The target is an N-acetyltransferase from Bacteroidota.

Target sequence: MKEAFNDIPLRNNKADNRFEMTFENYVSFIEYDQAGDTVSLLHTEVDPALEGKGVGTALVEKVLTEIEKREGKLIPLCPFVVAYIKRHPEWERLIVA

Starting antibody Fv, with VH and VL each numbered sequentially: VH: QVQLQESGPGLVAPSQSLSITCTVSGFSLTKYFVNWVRQPPGKGLEWLGMITPIGTTYYNSALKSRLSISKDNSKSQVFLKMNSLHTDDTARYYCARSVLLLFDYWGQGTTVTVSS VL: DIVLTQSPASLSASVGETVTITCRASGNIDDSVAWYQQKQGKSPQLLVYYNDDLEDGVPSRFSGSGSGTQYSLKINSLQPDDFGSYYCQHMYYYATFGGGTKLEIK

This is the structural model for those sequences.
């Protein structure tokens, strides 16, 4: 994750089941479903205006860090998150089991 | 070493039910997804459904009224049941492990023929 | 549900040629495509995931490309061992496969 994103907060929008990050006035998010301590990540959306700026990567990393901090488990059902974990296999430790 | 092996009836009559068992080794069913995929003779792959580590199931929408997937974690077995068979259900049936939405280990498949 | 349409259904090519197999999605899938090779009598094997990421151990003469609804698998410098069938997959928890492309080496 680029240093520029370190101070940007991750918001948990429980009403819409989305982890959200606002950067340059655009909201990017990961939709989720929660069952007990297990979080299924279903869909990632980065605003098209932010393409190529590393926002999606920052968002995924912040969400995975938050799940780990809460001692949760992950079911990665979003292709963007799947691709990120394939490139960063250390995060496989979160996958449910 | 990861292995999956399918065991099925071989020959089944139309209108009857199909039951196939996938026996796995080298990994835990509480950690990995198992999928069912079939391939009719000379044709392509058709995903049938999957069961998640926590037991949730997802099915091909065109077939879901006839499909049931279950598992027994302690026996390392995953089960496929398909009801109301047609001759078009003749195929090689595979079970496959998936991780990260990608099918990384496949069984050898078992051929099921639906014929009078 | 997303439908994947592969073309061509079959093709023949000579060793050393370059071929391209296409996969068209019925809606935008945002690079969420994987490609599999199935040699005759064998189970499928993963080649490419998330459009253009090559699976470990797969030769670099295989490459994926595309965006939106249009994706391709390219095979440079065909080898005799490359014949078989190729399938695209929508990387989704309701997985779907393309119809397949049979590649025969002349």
């Amino acid at each position: 994750m680029k240093e520029a994103f370190n101070d940007i907060p991750l918001r948990n929008n429980k009403a819409d089941n989305r982890f959200e990050m606002t950067f340059e006035n655009y909201v990017s998010f990961i939709e989720y479903d929660q069952a007990g301590d297990t979080v299924s990540l279903l869909h990632t959306e980065v605003d098209p205006a932010l393409e190529g700026k590393g926002v999606g990567t920052a968002l995924v990393e912040k969400v995975l860090t938050e799940i780990e901090k809460r001692e949760g488990k992950l079911i990665p059902l979003c292709p963007f998150v799947v691709a990120y974990i394939k490139r960063h296999p250390e995060w496989e430790r979160l996958i449910v089991a | 070493q990861v292995q999956l092996q399918e065991s099925g009836p071989g020959l089944v009559a139309p209108s009857q039910s199909l039951s196939i068992t996938c026996t796995v080794s080298g990994f835990s069913l509480t950690k990995y997804f198992v999928n069912w995929v079939r391939q009719p003779p000379g044709k392509g792959l058709e995903w049938l459904g999957m069961i998640t580590p926590i037991g949730t199931t997802y099915y091909n929408s065109a077939l879901k009224s006839r499909l049931s997937i279950s598992k027994d974690n302690s026996k390392s077995q995953v089960f496929l049941k398909m009801n109301s068979l047609h001759t078009d259900d003749t195929a090689r049936y595979y079970c496959a492990r998936s991780v990260l939405l990608l099918f990384d280990y496949w069984g050898q498949g078992t051929t099921v023929t639906v014929s009078s | 549900d997303i439908v994947l349409t592969q073309s061509p259904a079959s093709l023949s090519a000579s060793v050393g040629e370059t071929v391209t197999i296409t996969c068209r999605a019925s809606g935008n899938i945002d690079d969420s495509v994987a490609w599999y090779q199935q040699k005759q009598g064998k189970s499928p094997q993963l080649l490419v995931y998330y459009n253009d990421d090559l699976e470990d151990g797969v030769p670099s003469r295989f490459s994926g490309s595309g965006s939106g609804t249009q994706y391709s698998l390219k095979i440079n410098s065909l080898q005799p061992d490359d014949f078989g069938s190729y399938y695209c997959q929508h990387m989704y928890y309701y997985a779907t496969f393309g119809g397949g492309t049979k590649l025969e080496i002349k």

The structures and binding outcomes here are all computed predictions, with no affinity measurement behind them.

My guess from the modelling is that F to H at position 33 of VH strengthens binding. The starting design has no reliable placement on the target, whereas this variant settles with VH H33, in CDR-H1, grazing target I75 and L77. Such light contacts hardly explain the gain, though a smaller, more polar ring may be easier to accommodate. This becomes the reference, the design that further edits build on and are compared with.

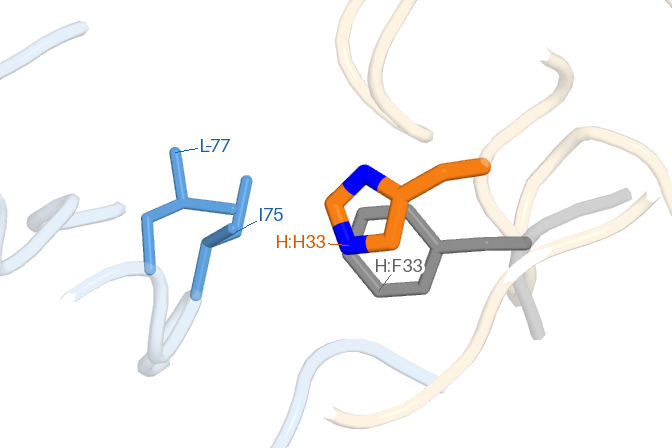
F to H at VH position 33 near target I75 and L77, with the old side chain gray, the new one orange and target residues blue. Here and below, any dashes link polar atoms that lie close in one sampled model; the discussion ignores those that don't recur across predictions.

With L to N at position 101 of VH, predicted engagement likely remains steady. This CDR-H3 leucine rests against target L77, P79 and V82, where a loop meets a helix. Asparagine gives up that packing but hydrogen-bonds to the L77 backbone, which may compensate. The reference keeps leucine.

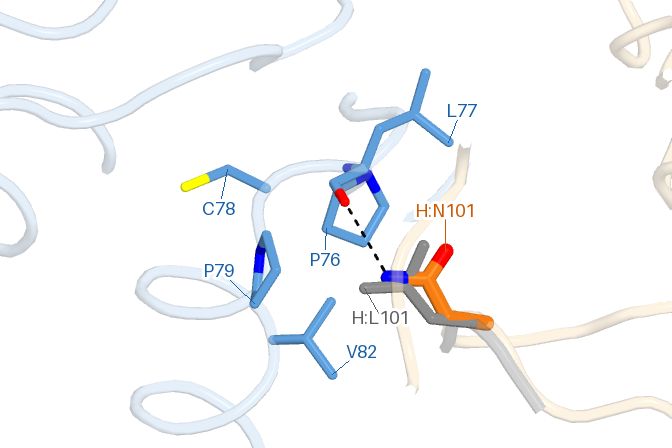
L to N at VH position 101, with target L77, P79 and V82.

Here two VH edits are examined, Y to I at position 58 and L to M at position 101. Predicted binding is greatly diminished. In the reference, VH Y58 in CDR-H2 covers target L42 and L77, adjoining the patch under VH L101. The variant cannot be placed reliably, so neither edit can be singled out, and both are dropped.

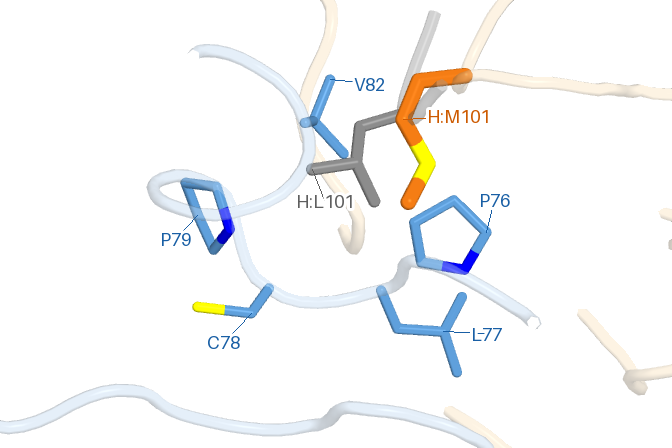
L to M at VH position 101, with target L77, P79 and V82.

Under T to M at position 52 of VH, the modelled interaction is strongly disfavoured. The CDR-H2 threonine only brushes target I75, and with methionine no convincing complex forms. I suspect there is too little room for a long side chain. Threonine stays.

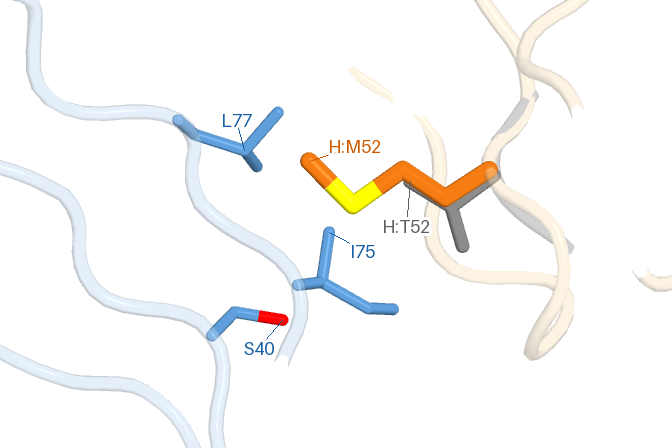
T to M at VH position 52, laid onto the earlier design's pose, with target S40, I75 and L77.

Carrying P to L at position 53 of VH, the binder is predicted to bind better than the reference. Proline just reaches target V96, while leucine lies against both V96 and I75, plausibly burying more hydrophobic surface. VL H90 also gains contact with target P79. This is the new reference.

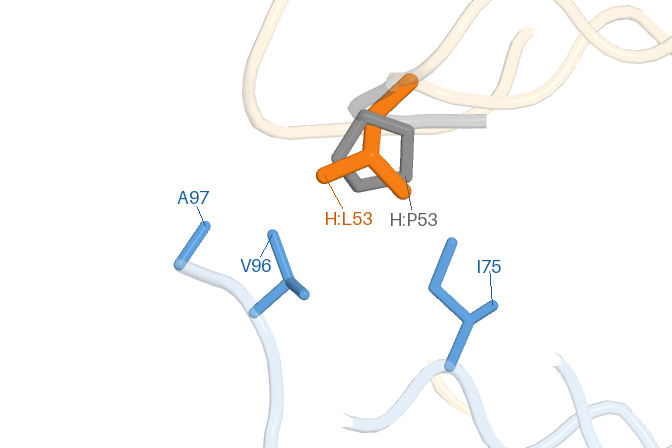
P to L at VH position 53, with target I75, V96 and A97.

My guess from the predictions is that I to V at position 54 of VH, together with Y to W at position 92 of VL, strengthens binding. Valine preserves isoleucine's contacts with the target strand residues T38 and I75. The larger ring in CDR-L3 keeps target P79 and adds H43, though VL H90 loses P79. That added reach may help, but the edits are not tested separately. Both carry forward.

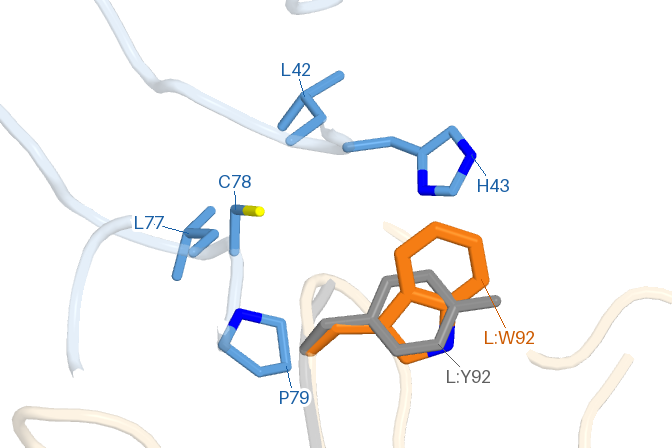
Y to W at VL position 92, with target L42, H43 and P79.

With D to E at position 30 of VL, modelled engagement likely fades. Both acids only skim target F80 from CDR-L1, so the contacts do not account for the decline. Aspartate remains.

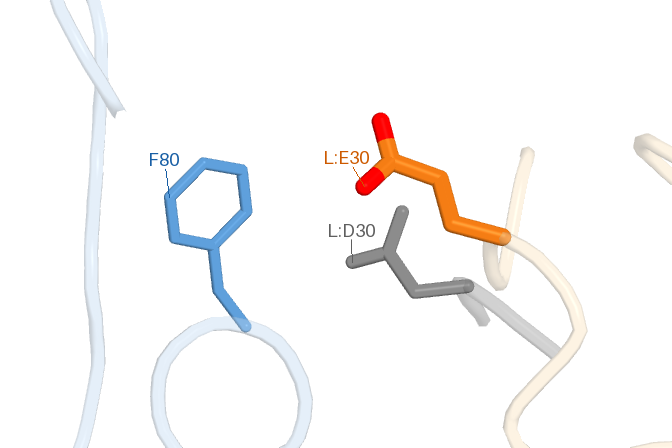
D to E at VL position 30, with target F80.

Here L to V at position 53 and V to L at position 54, both in VH, are examined. Computed binding is diminished. VH V53 holds target I75 but loses V96, and VH L54 meets the same T38 and I75 as before. The lost contact or the extra bulk at 54 could be responsible. The reference stands.

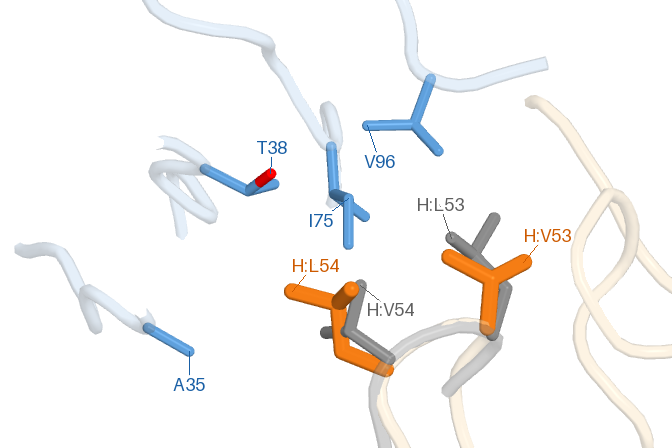
L to V at VH position 53 and V to L at VH position 54, with target T38, I75 and V96.

Under L to E at position 100 of VH and W to L at position 92 of VL, interaction is predicted to be strongly disfavoured. VH L100 lightly contacts target P76 and I95, whereas glutamate lies against V82, where shielding its charge could be costly. VL L92 keeps target P79 but loses H43. VL Y50 gains target A83, while VL Y93 loses its backbone-to-backbone hydrogen bond with target L77. Neither edit is kept.

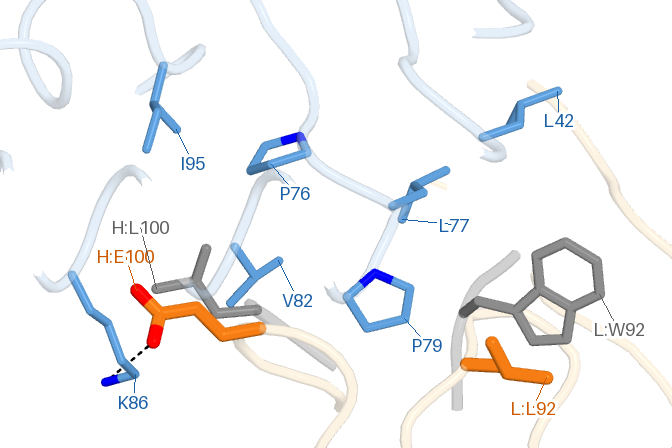
L to E at VH position 100 and W to L at VL position 92, with target P76, P79, V82 and I95.

Carrying Y to L at position 58 of VH and Y to H at position 93 of VL, the binder is expected to bind far worse than the reference. Both tyrosines cover target L42 and L77. VH Y58 by now also hydrogen-bonds to target D33, and VL Y93 to the L77 backbone. The leucine retains only L77, the histidine makes glancing contacts, and VH L101 and VL S32 both lose target P79. VH T56 picks up D33, apparently too little compensation. Both tyrosines stay.

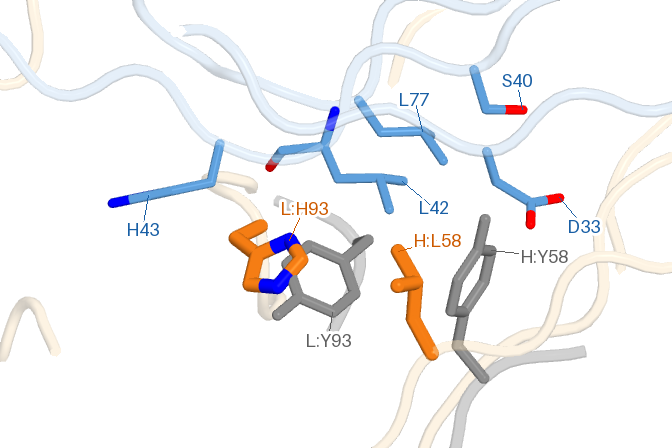
Y to L at VH position 58 and Y to H at VL position 93, with target D33, L42, H43 and L77.

My guess from the model is that L to I at position 101 of VH weakens binding sharply. Isoleucine keeps target L77 but lets go of P79 and V82. Branching closer to the backbone probably gives it the wrong shape to span the patch, and unlike asparagine it offers no hydrogen bond in exchange. Leucine is retained.

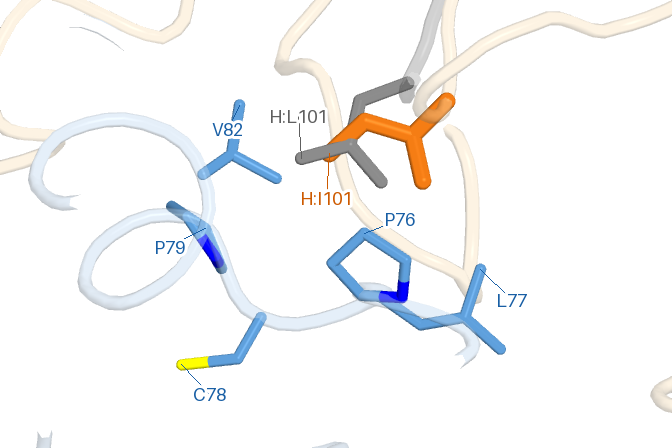
L to I at VH position 101, with target L77, P79 and V82.

With L to I at position 53 and Y to L at position 58, both in VH, predicted engagement likely fades severely. The leucine's contacts with target I75 and V96 and the tyrosine's with D33, L42 and L77 give way to an uncertain placement. Every variant lacking VH Y58 has fared badly, which makes it my suspect, though each carries a second edit. The reference is unchanged.

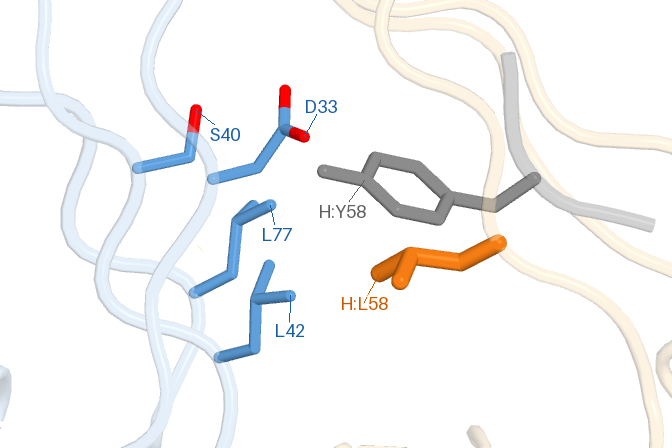
Y to L at VH position 58, with target D33, L42 and L77.

Here L to V at position 53 of VH and W to D at position 92 of VL are examined. Predicted binding is enhanced. This time VH V53 keeps target V96 and releases I75, while VL D92 keeps P79 and releases H43. VH L100 gains target V82 and VL Y50 gains A83, although VL S32 loses P79 and VL Y93 loses its backbone bond. The binder may sit better against the helix, but neither edit can take sole credit. The VL shifts resemble those in the trial with VH E100, which points to that glutamate as the earlier liability. This pair enters the reference.

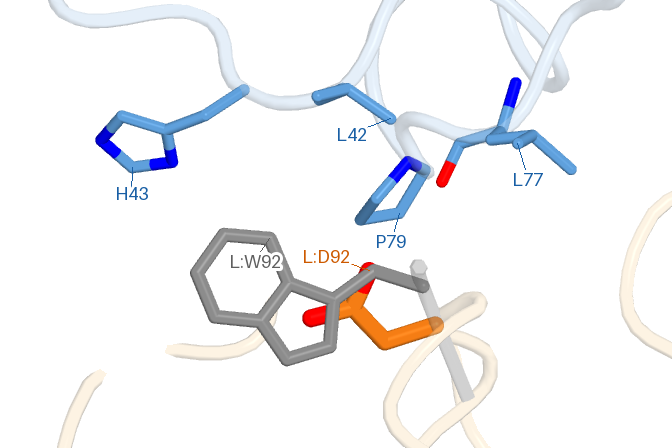
W to D at VL position 92, with target L42, H43, L77 and P79.

Under T to F at position 52 and S to M at position 98, both in VH, the computed interaction is heavily disfavoured. VH T52 grazes target I75 and L77, and VH S98 in CDR-H3 has no lasting target contact. The variant finds no dependable binding position. Crowding at 52 would fit the earlier methionine result, though the edit at 98 may contribute. Both are discarded.

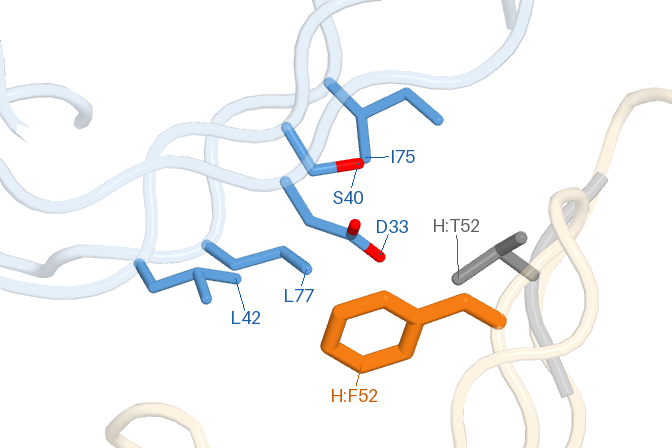
T to F at VH position 52, with target S40, L42, I75 and L77.

Carrying I to L at position 29 and Y to R at position 94, both in VL, the binder is predicted to bind much like the reference. Neither position, in CDR-L1 and CDR-L3 respectively, contacts the target consistently before or after. VL D92 slips off target P79 at no evident cost. The edits are not adopted.

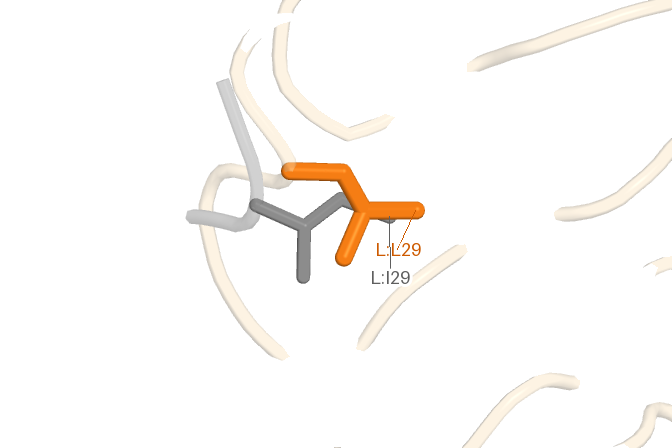
I to L at VL position 29, with no target residue close enough to draw.

My guess from the predictions is that D to Y at position 30 and D to E at position 53, both in VL, leave binding about unchanged. Position 30 now makes no persistent contact with either side chain, and in CDR-L2 either acid forms a salt bridge with target K86. VL Y93 regains its backbone bond to target L77 as VL Y50 loses A83, perhaps an even trade. The reference stays.

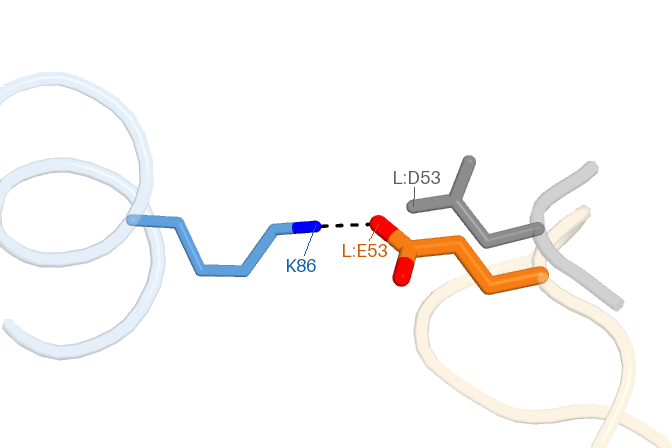
D to E at VL position 53, with target K86.

The best design overall is this reference, with H33, V53 and V54 in VH and D92 in VL. It has a confidently modelled interface and is predicted to bind far better than the start.

Its sequence: VH: QVQLQESGPGLVAPSQSLSITCTVSGFSLTKYHVNWVRQPPGKGLEWLGMITVVGTTYYNSALKSRLSISKDNSKSQVFLKMNSLHTDDTARYYCARSVLLLFDYWGQGTTVTVSS VL: DIVLTQSPASLSASVGETVTITCRASGNIDDSVAWYQQKQGKSPQLLVYYNDDLEDGVPSRFSGSGSGTQYSLKINSLQPDDFGSYYCQHMDYYATFGGGTKLEIK

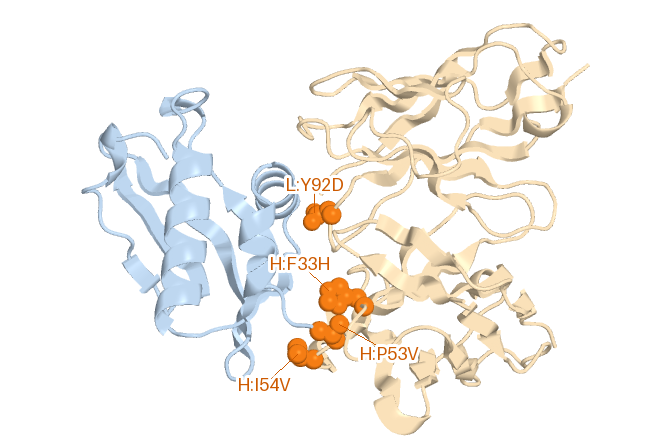
The whole final complex, with the target pale blue, the binder pale orange and side chains that differ from the start as orange spheres.

For this target, the predictions favour hydrophobic cover centred on L77, supplied by VH M50, Y58 and L101 and VL Y93. Both tyrosines also reach target L42, and the hydroxyl of VH Y58 can bond to D33. Along the target helix, they favour leucines at VH 100 and 101 over V82 and P79, tyrosine at VL 50 against V82, A83 and K86, and an acid at VL 53 for K86. Around target I75, V96 and T38, they favour histidine at VH 33 and modest aliphatic side chains at VH 53 and 54. VL 92 accommodates either a ring or an aspartate beside target P79.

They argue against bulk at VH 52 and isoleucine at VH 101, and more mildly against glutamate at VL 30. On the less certain evidence of paired edits, they also discourage an acid at VH 100 and replacing VH Y58 or VL Y93.